Designing an antibody Fv against an Alteromonadaceae DUF2812 domain-containing protein

Target sequence: MGLLTGFKKSSLEKKFRKSDWVIIQSIPFAQFEQLIVDYVDSGWEIEDDYVRLQEDTPKWECILKKGTSILTCIWTMKAHGQVYGPSRVLNGLAEKLNMKPTTTISQPWF

Starting Fv, with each chain numbered sequentially: VH: QITLKESGPTLVKPTQTLTLTCTFSGFPDDSYYNSISWIRQPPGKALEWLASIYRKGGKTYNPSLKSRLTVTKDTSKNQVVLTMTNMDPVDTATYYCARLYDFRFDYWGQGTLVTVSS VL: DIQMTQSPSSLSTSVGDRVTITCRASQDIKKYLAWYQQKPGKAPKLLIYDSTTLQSGVASRFSGSGSGTDFTFTISSLQPEDVATYFCQQSNKLHPTFGQGTKLEIK

Folding the sequences together gives this model.
Amino acid sequence: MGLLTGFKKSSLEKKFRKSDWVIIQSIPFAQFEQLIVDYVDSGWEIEDDYVRLQEDTPKWECILKKGTSILTCIWTMKAHGQVYGPSRVLNGLAEKLNMKPTTTISQPWF
Amino acid sequence: QITLKESGPTLVKPTQTLTLTCTFSGFPDDSYYNSISWIRQPPGKALEWLASIYRKGGKTYNPSLKSRLTVTKDTSKNQVVLTMTNMDPVDTATYYCARLYDFRFDYWGQGTLVTVSS
Amino acid sequence: DIQMTQSPSSLSTSVGDRVTITCRASQDIKKYLAWYQQKPGKAPKLLIYDSTTLQSGVASRFSGSGSGTDFTFTISSLQPEDVATYFCQQSNKLHPTFGQGTKLEIK
């Protein structure tokens, strides 16, 4: 792991612990696309120029907002789907996906 | 059998608020693909998307019209209501409600022509 | 905004002829394009989505092709009931935009 990647990883992990945030990694394409649709369906605000992604898209991001809650959604072809933000929101998502939220980044997408 | 039908006034004066109702039926109980959109078509011109409302009440609006639009849903009556404030003669159009399914519009109401005129 | 430009704006041809209509997007929309038929005084009807996929119950003489920015809609053999305006819609963004349409008439 390069020095710059290691610094970014550590910086994000510190932010997760301090802010009570978690990350869910390695989300398959179909589930990743579906979770964004489900959040918009539930009244989360998305950028007006949201662009659909394809499974072979090299890199893609969007931000979802509701009140003070912010979810950062990241797709890369290599690492698949990542979502990080407040644990209160993402613990429910993780249960629905049958995946584990963590405060450490096991596979950096950057 | 999926159906949609628009209802509301056909004539509106400038500055008034337009209220249109879409009555729908026959939608499968599929949570994330059963959305309703409002789309208008001025005479002889392209269709213009106005707003969408999703099953759980999420909403998206055309950003150029967002300040004038409100969409709401009454699930007990199978109705979606669009309001558009401060109507102007350039808003004269046929107004459609349609099912939004996977980013496309596969079922449409018959449309209602709304004329905005003094 | 993704602008959708159709060509031609109108077309007059004979029953049995092959009809081709084009749609160009102002930016890459991948495969995410739909085609609609609108008969006079009627609501639009979805014919094709994702550039090439025929909607259920639509006649096989209708077809679509293309990706990226350039798309084509084809009627292999024009029938009298095909008199209508045809228009495209990009579905690449959450906010859809539509072409202005191509009016198809029979000579």

All structures and binding effects here are computed, and none has been tested experimentally.

Heavy F103 lies against target Y50 and R52, the light S91 backbone hydrogen-bonds to target R52, and light K93 touches target D49 and V51. Are heavy F103->Q, light S91->D and light K93->Y a good idea for binding? A bad idea: predicted binding drops sharply, and the starting Fv remains the working design. No reliable pose emerges. Removing the ring beside target R52 may contribute, but the edits cannot be separated.

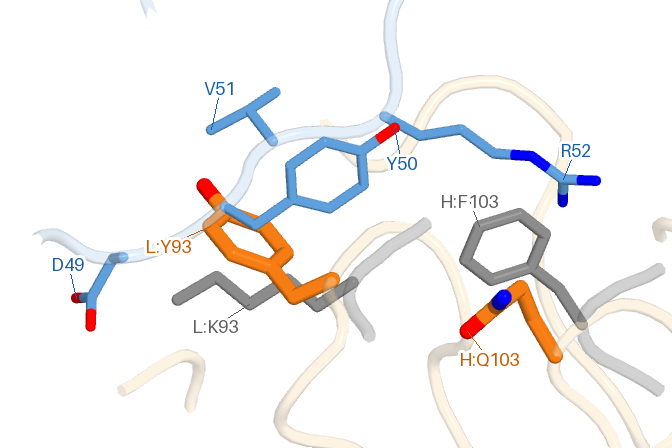
Light K93->Y and heavy F103->Q, with old side chains gray, new ones orange, and target D49, Y50, V51 and R52 blue. Only one of the repeated predictions is pictured each time, with dashes for its possible hydrogen bonds; some don't hold up in repeat predictions, and the text doesn't count them.

Heavy K56 rests on target D41 and bonds to it through its own backbone, while heavy F103 meets target Y50 and R52. Does a variant with heavy K56->H and heavy F103->Y show enhanced affinity? No, predicted affinity is greatly diminished. The complex is too uncertain for its contacts to reveal which edit is responsible.

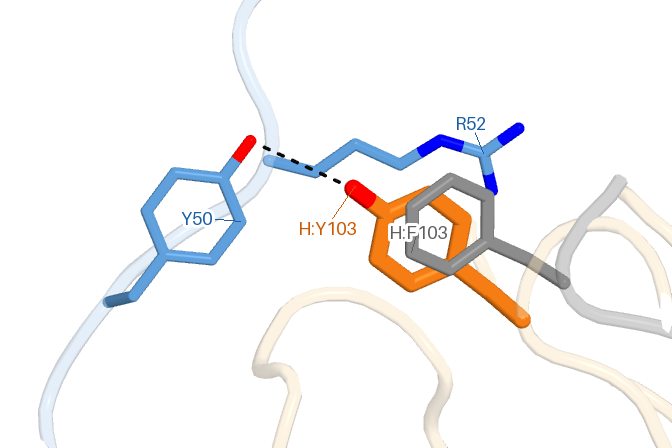
Heavy F103->Y beside target Y50 and R52.

Heavy Y32 touches and hydrogen-bonds to target Q34, and light N92 pairs backbone to backbone with target R52. Is combining heavy Y32->T with light N92->I deleterious? No, it is predicted to be neutral, and neither edit is kept. Light I92 retains the backbone bond and adds packing against target V51 and R52, while heavy T32 makes no lasting contact. Light Y32 gains a bond to target Q54, and light K30 loses its bond to target R52. Gains and losses may cancel.

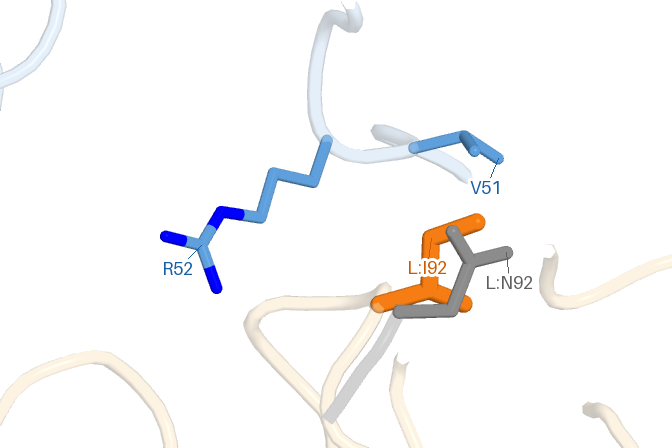
Light N92->I beside target V51 and R52.

Heavy S31 has no stable partner, whereas light K30 bonds to the backbone of target R52 and touches target Q54. Do heavy S31->M and light K30->E weaken or strengthen binding? They weaken it greatly in the prediction, leaving no trustworthy pose. A charged glutamate cannot donate the hydrogen bond that lysine does, and it may be repelled by this acidic target surface, though the methionine could also matter.

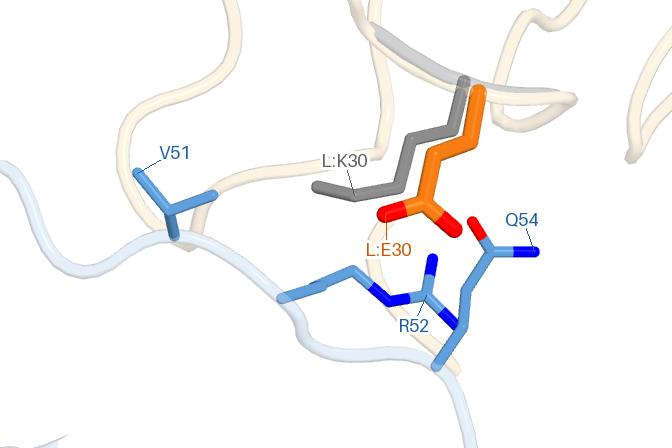
Light K30->E overlaid on the earlier pose, near target V51, R52 and Q54.

Heavy G58 shares a backbone bond with target D41, the light S91 backbone bonds to target R52, and light H95 grazes target D49. Could heavy G58->W, light S91->W and light H95->K weaken the interaction? Yes, they are expected to weaken it severely. The Fv cannot be placed with confidence, perhaps because tryptophans are too bulky where small residues let the backbone approach the target.

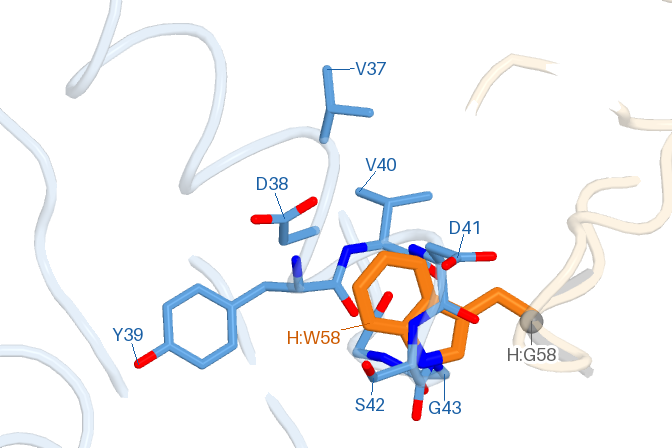
Heavy G58->W overlaid on the earlier pose, with target V37 through W44.

Heavy K56 and light S91 use their backbones to bond to target D41 and R52, respectively. Are heavy K56->N and light S91->T a good idea? A bad one; modelled binding falls steeply, with no dependable pose. Even a backbone bond can depend on its side chain, which influences loop shape, so either edit might disturb the fit.

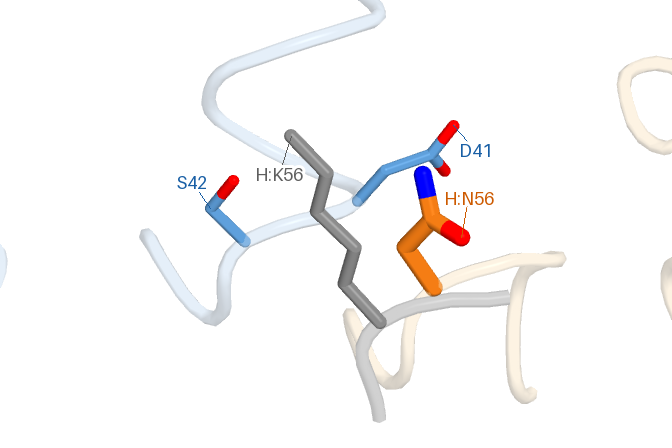
Heavy K56->N beside target D41 and S42.

Light K30 reaches target Q54 and the backbone of target R52, where light N92 also bonds. Do light K30->N and light N92->I enhance affinity over the working design? No, computed affinity is comparable, and the pair is set aside. Light N30 loses steady contact, while light I92 keeps the backbone bond and settles against target V51 and R52. The added packing may compensate for the missing lysine.

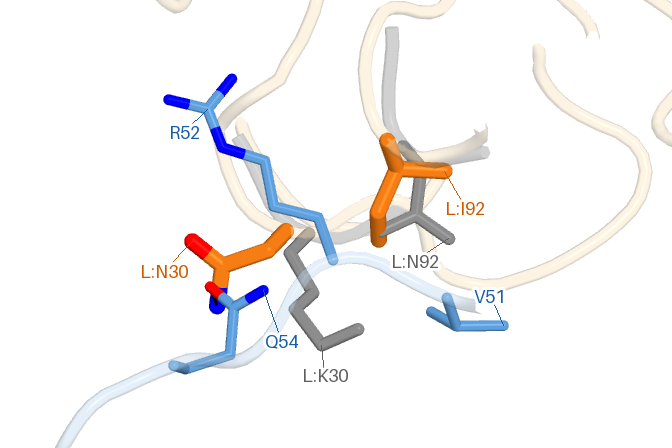
Light N92->I and light K30->N with target V51, R52 and Q54.

The light Y32 side chain leans on target R52 and Q54. Is light Y32->Q deleterious to binding? Yes, it is predicted to be. Glutamine touches both residues and hydrogen-bonds to target Q54, and light D50 gains a salt bridge to target R52. However, light K30 loses its contacts and light S91 loses its bond to target R52. This single edit suggests that the broad tyrosine ring helps align the target with neighboring binder residues, a role the new polar contacts do not replace.

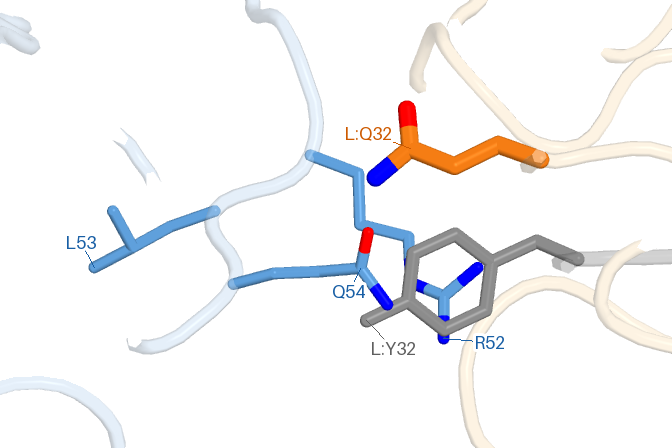
Light Y32->Q beside target R52, L53 and Q54.

Heavy D29 makes no consistent contact, heavy K56 holds target D41, and light Y32 covers target R52 and Q54. Do heavy D29->L, heavy K56->W and light Y32->F weaken or strengthen binding? Predicted binding is far weaker. All three edits increase hydrophobicity, which may suit this charged surface poorly, but there is no credible pose from which to identify the cause.

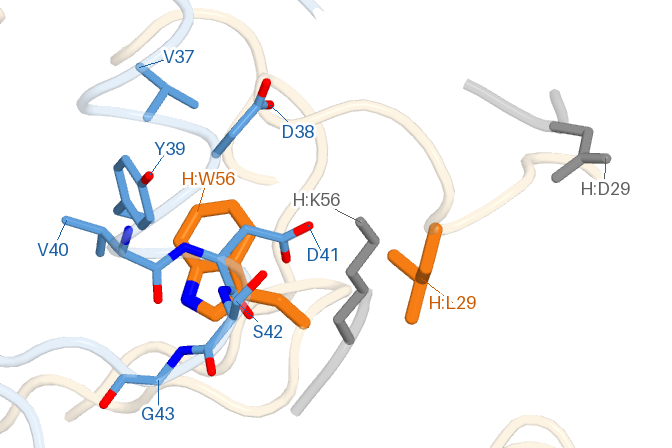
Heavy K56->W and heavy D29->L overlaid on the earlier pose, with target V37 through G43.

Light N92 contributes a backbone bond with target R52. Could light N92->V weaken the interaction? Unlikely; it is predicted to strengthen it, and the edit enters the working design. Valine preserves the bond and packs against target V51 and R52. Nearby, light K93 gains a bond to the backbone of target D48, and light L94 reaches target V40. A compact, beta-branched side chain plausibly supports an extended backbone while giving target V51 a nonpolar partner.

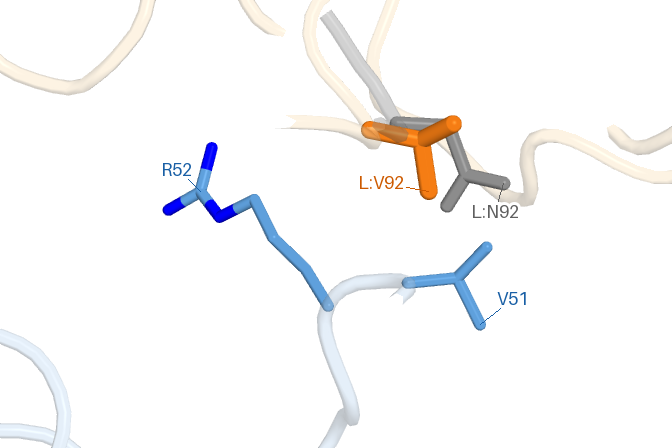
Light N92->V beside target V51 and R52.

Heavy Y54 lies against target V40 and D41, heavy K56 holds target D41, and light V92 meets target V51 and R52. Are heavy Y54->W, heavy K56->R and light V92->I a good idea or a bad one? Neither, really. Predicted binding holds steady, so the working design stands. Each position keeps its contacts, and salt bridges form from heavy R56 to target D41 and from light K93 to target D49. Light K30 and K93 lose their bonds to the target backbone, possibly offsetting those gains.

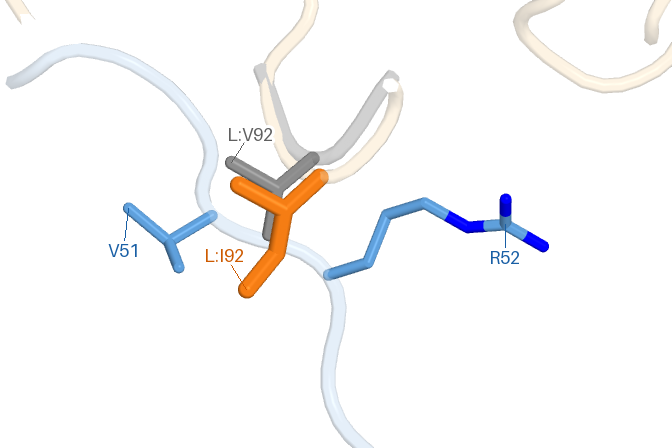
Light V92->I beside target V51 and R52.

Heavy F103 touches target Y50 and R52, and light K30 engages target R52 and Q54. Does the variant with heavy F103->W and light K30->N show enhanced affinity? No, modelled affinity is diminished. Tryptophan keeps the same partners and heavy Y32 picks up target V37, but light N30 disengages. Light S91 loses its bond to target R52, light V92 stops packing against that arginine, and light K93 loses its bond to target D48. The larger ring may disturb the fit around the arginine, though the lost lysine could share the blame.

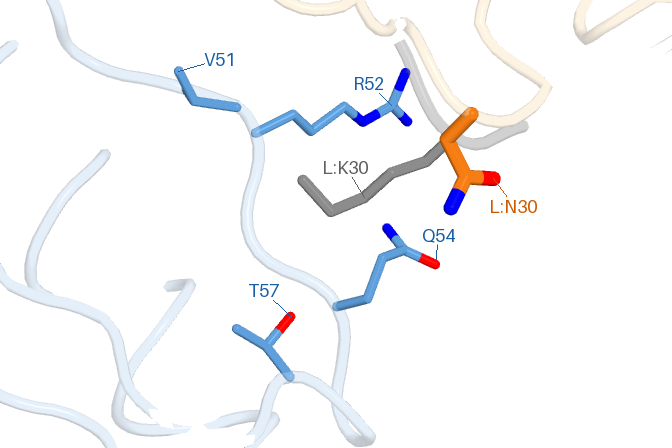
Light K30->N with target V51, R52, Q54 and T57.

Heavy F103 sits against target Y50 and R52, while light K93 touches target V51 and bonds to the backbone of target D48. Are heavy F103->Y and light K93->N deleterious? No, they are predicted to be advantageous, and both are carried forward. Heavy Y103 hydrogen-bonds to target Y50 and still contacts target R52. Light N93 now rests on target Y50, although light V92 gives up its packing on target R52.

The added hydroxyl may help by offering a polar partner without sacrificing the ring, but the gain belongs to the pair. The same tyrosine accompanies a large predicted loss in the second trial, which suggests that heavy K56->H or the different light chain matters there.

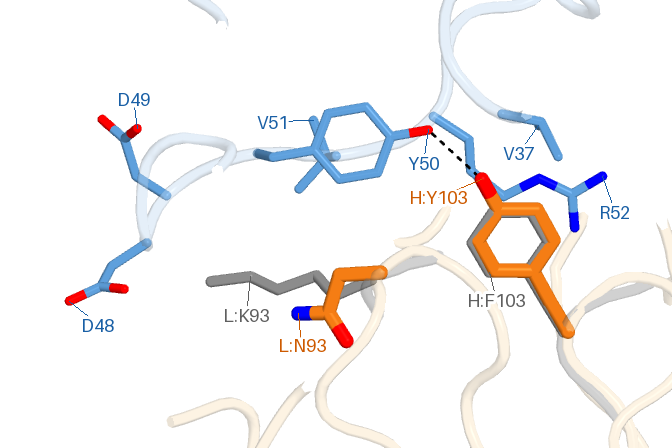
Light K93->N and heavy F103->Y with target V37 and D48 through R52.

Heavy S31 brushes target D41, and heavy G58 pairs with that residue's backbone. Light Y32 contacts target R52 and Q54 and now bonds to the backbone of target L53. Do heavy S31->R, heavy G58->A and light Y32->G weaken or strengthen binding? They weaken computed binding drastically, and no convincing complex forms. Removing the tyrosine ring and crowding the glycine site are both plausible causes.

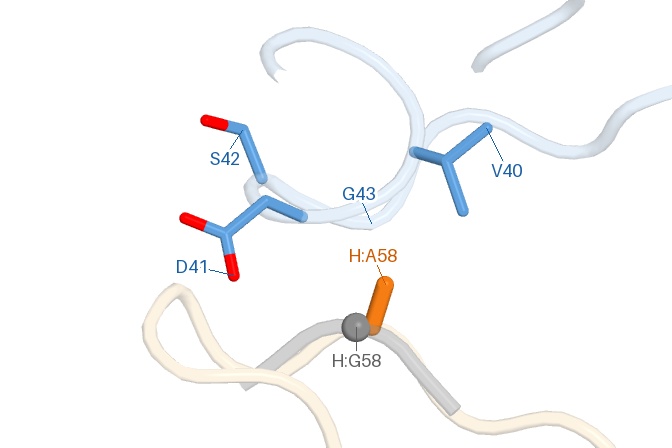
Heavy G58->A overlaid on the earlier pose, with target V40 through G43.

Light Y32 spans target R52, L53 and Q54, while light V92 touches target V51 and bonds to target R52. Could light Y32->E and light V92->I weaken the interaction? Yes, the prediction is weaker. Isoleucine keeps valine's contacts, and glutamate forms a salt bridge with target R52 and a hydrogen bond to target Q54. Yet light K30 and S91 lose their bonds to target R52, as they do with glutamine at light position 32. Matching the arginine's charge appears to be a poor substitute for the tyrosine.

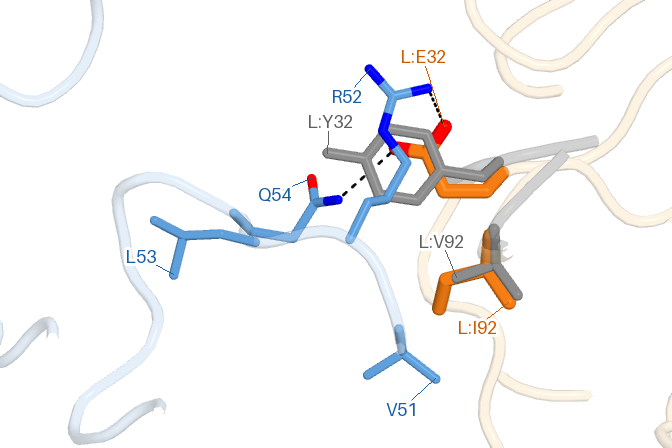
Light Y32->E and light V92->I with target V51 through Q54.

Heavy Y32 now only skims target Q34, V37 and D38, and heavy Y33 and N34 have no regular target partners. Are heavy Y32->E, heavy Y33->G and heavy N34->T a good idea? A good idea: predicted affinity rises, and all three join the working design. None of the new residues makes sustained contact, but heavy R55 gains a salt bridge to target D41 and the light K31 backbone bonds to target Q54. The benefit seems indirect, perhaps because a less bulky loop lets the Fv settle differently, and no single edit can be credited.

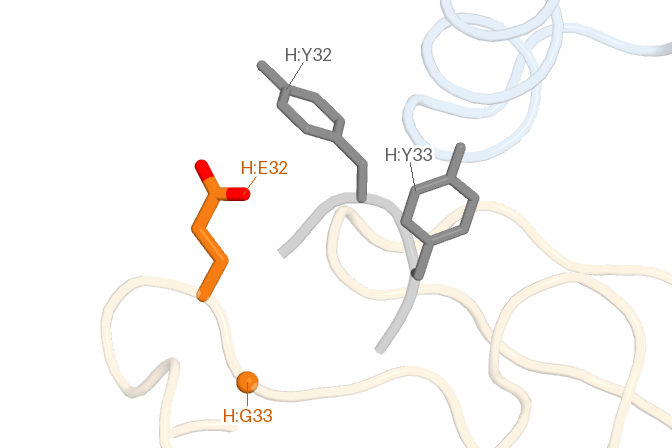
Heavy Y32->E and heavy Y33->G, with the old binder overlaid on the new pose and no target residue close enough to draw.

Light Y32 lies along target R52, L53 and Q54, bonding to the leucine's backbone, and light L94 contacts target V40 and Y50. Do light Y32->E and light L94->M enhance affinity? No, expected affinity is much diminished. Methionine keeps both partners and light N93 gains contact with target V51, but glutamate offers only a salt bridge to target R52. Light K30 and K31 lose their bonds to target R52 and Q54, respectively. The pattern again points to the missing tyrosine, without clearing the methionine.

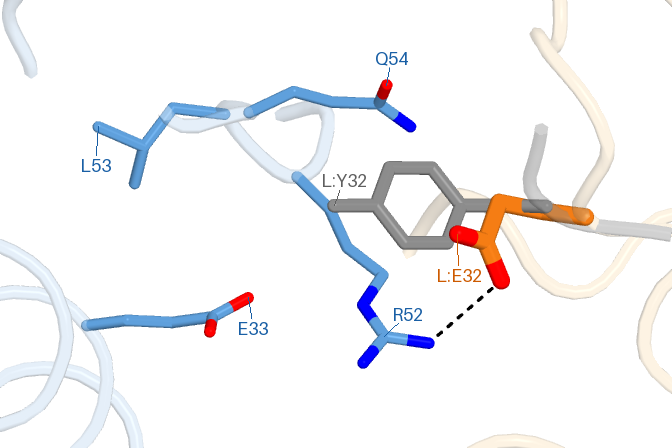
Light Y32->E with target E33, R52, L53 and Q54.

The backbones of heavy G58 and light S91 still bond to target D41 and R52, respectively. Are heavy G58->L and light S91->D deleterious? Yes, strongly so in the prediction, and the pose is unresolved. Every trial that enlarges either residue ends this way, which suggests tight spaces or strict backbone geometry, although neither position is edited alone.

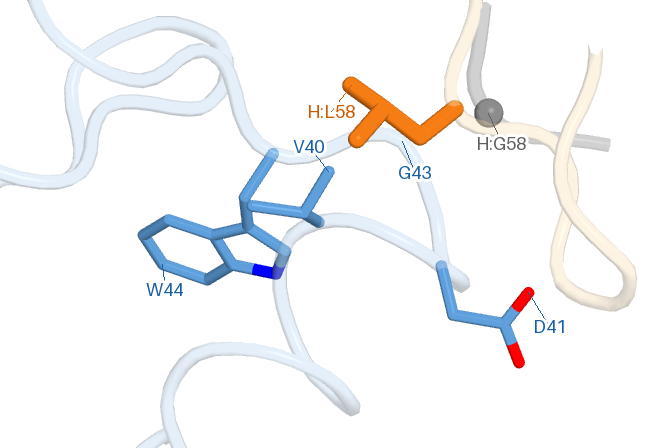
Heavy G58->L overlaid on the earlier pose, with target V40, D41, G43 and W44.

The best design overall carries heavy Y32->E, Y33->G, N34->T and F103->Y, together with light N92->V and K93->N. It is predicted to bind far better than the starting Fv, with moderate confidence in the modelled interface.

Its sequence: VH: QITLKESGPTLVKPTQTLTLTCTFSGFPDDSEGTSISWIRQPPGKALEWLASIYRKGGKTYNPSLKSRLTVTKDTSKNQVVLTMTNMDPVDTATYYCARLYDYRFDYWGQGTLVTVSS VL: DIQMTQSPSSLSTSVGDRVTITCRASQDIKKYLAWYQQKPGKAPKLLIYDSTTLQSGVASRFSGSGSGTDFTFTISSLQPEDVATYFCQQSVNLHPTFGQGTKLEIK

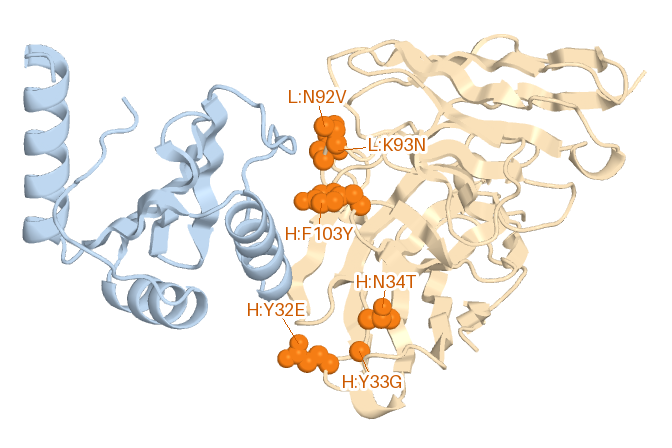
The whole final complex, with the target pale blue, the binder pale orange and side chains that differ from the start as orange spheres.

The predictions favor a binder that holds two patches, target Y50 through Q54 and target V40 and D41. At the first, target R52 receives a salt bridge from heavy D102, aromatic packing from heavy Y103 and light Y32, and hydrogen bonds from light K30 and the backbones of light S91 and V92. The favored side chains are tyrosine at light 32, a small serine at light 91 and a compact hydrophobic valine at light 92, against target V51. Heavy Y103 paired with light N93 suits target Y50, while light K31 supports target Q54.

Nonpolar light L94 links the patches. At the second, the predictions favor an aromatic residue at heavy 54, long basic side chains at heavy 55 and 56, and glycine at heavy 58, with the last three all bonding to target D41 through their backbones. Tyrosines at heavy 32 and 33 appear dispensable.

The predictions argue most clearly against trading light Y32 for glutamine or glutamate. On the less direct evidence of combined edits, they also discourage enlarging heavy G58 or light S91, removing the charge at heavy 56, placing an acid at light 30, and using glutamine or tryptophan at heavy 103. They favor preserving the packing and backbone bonds around target R52 over adding a salt bridge at their expense.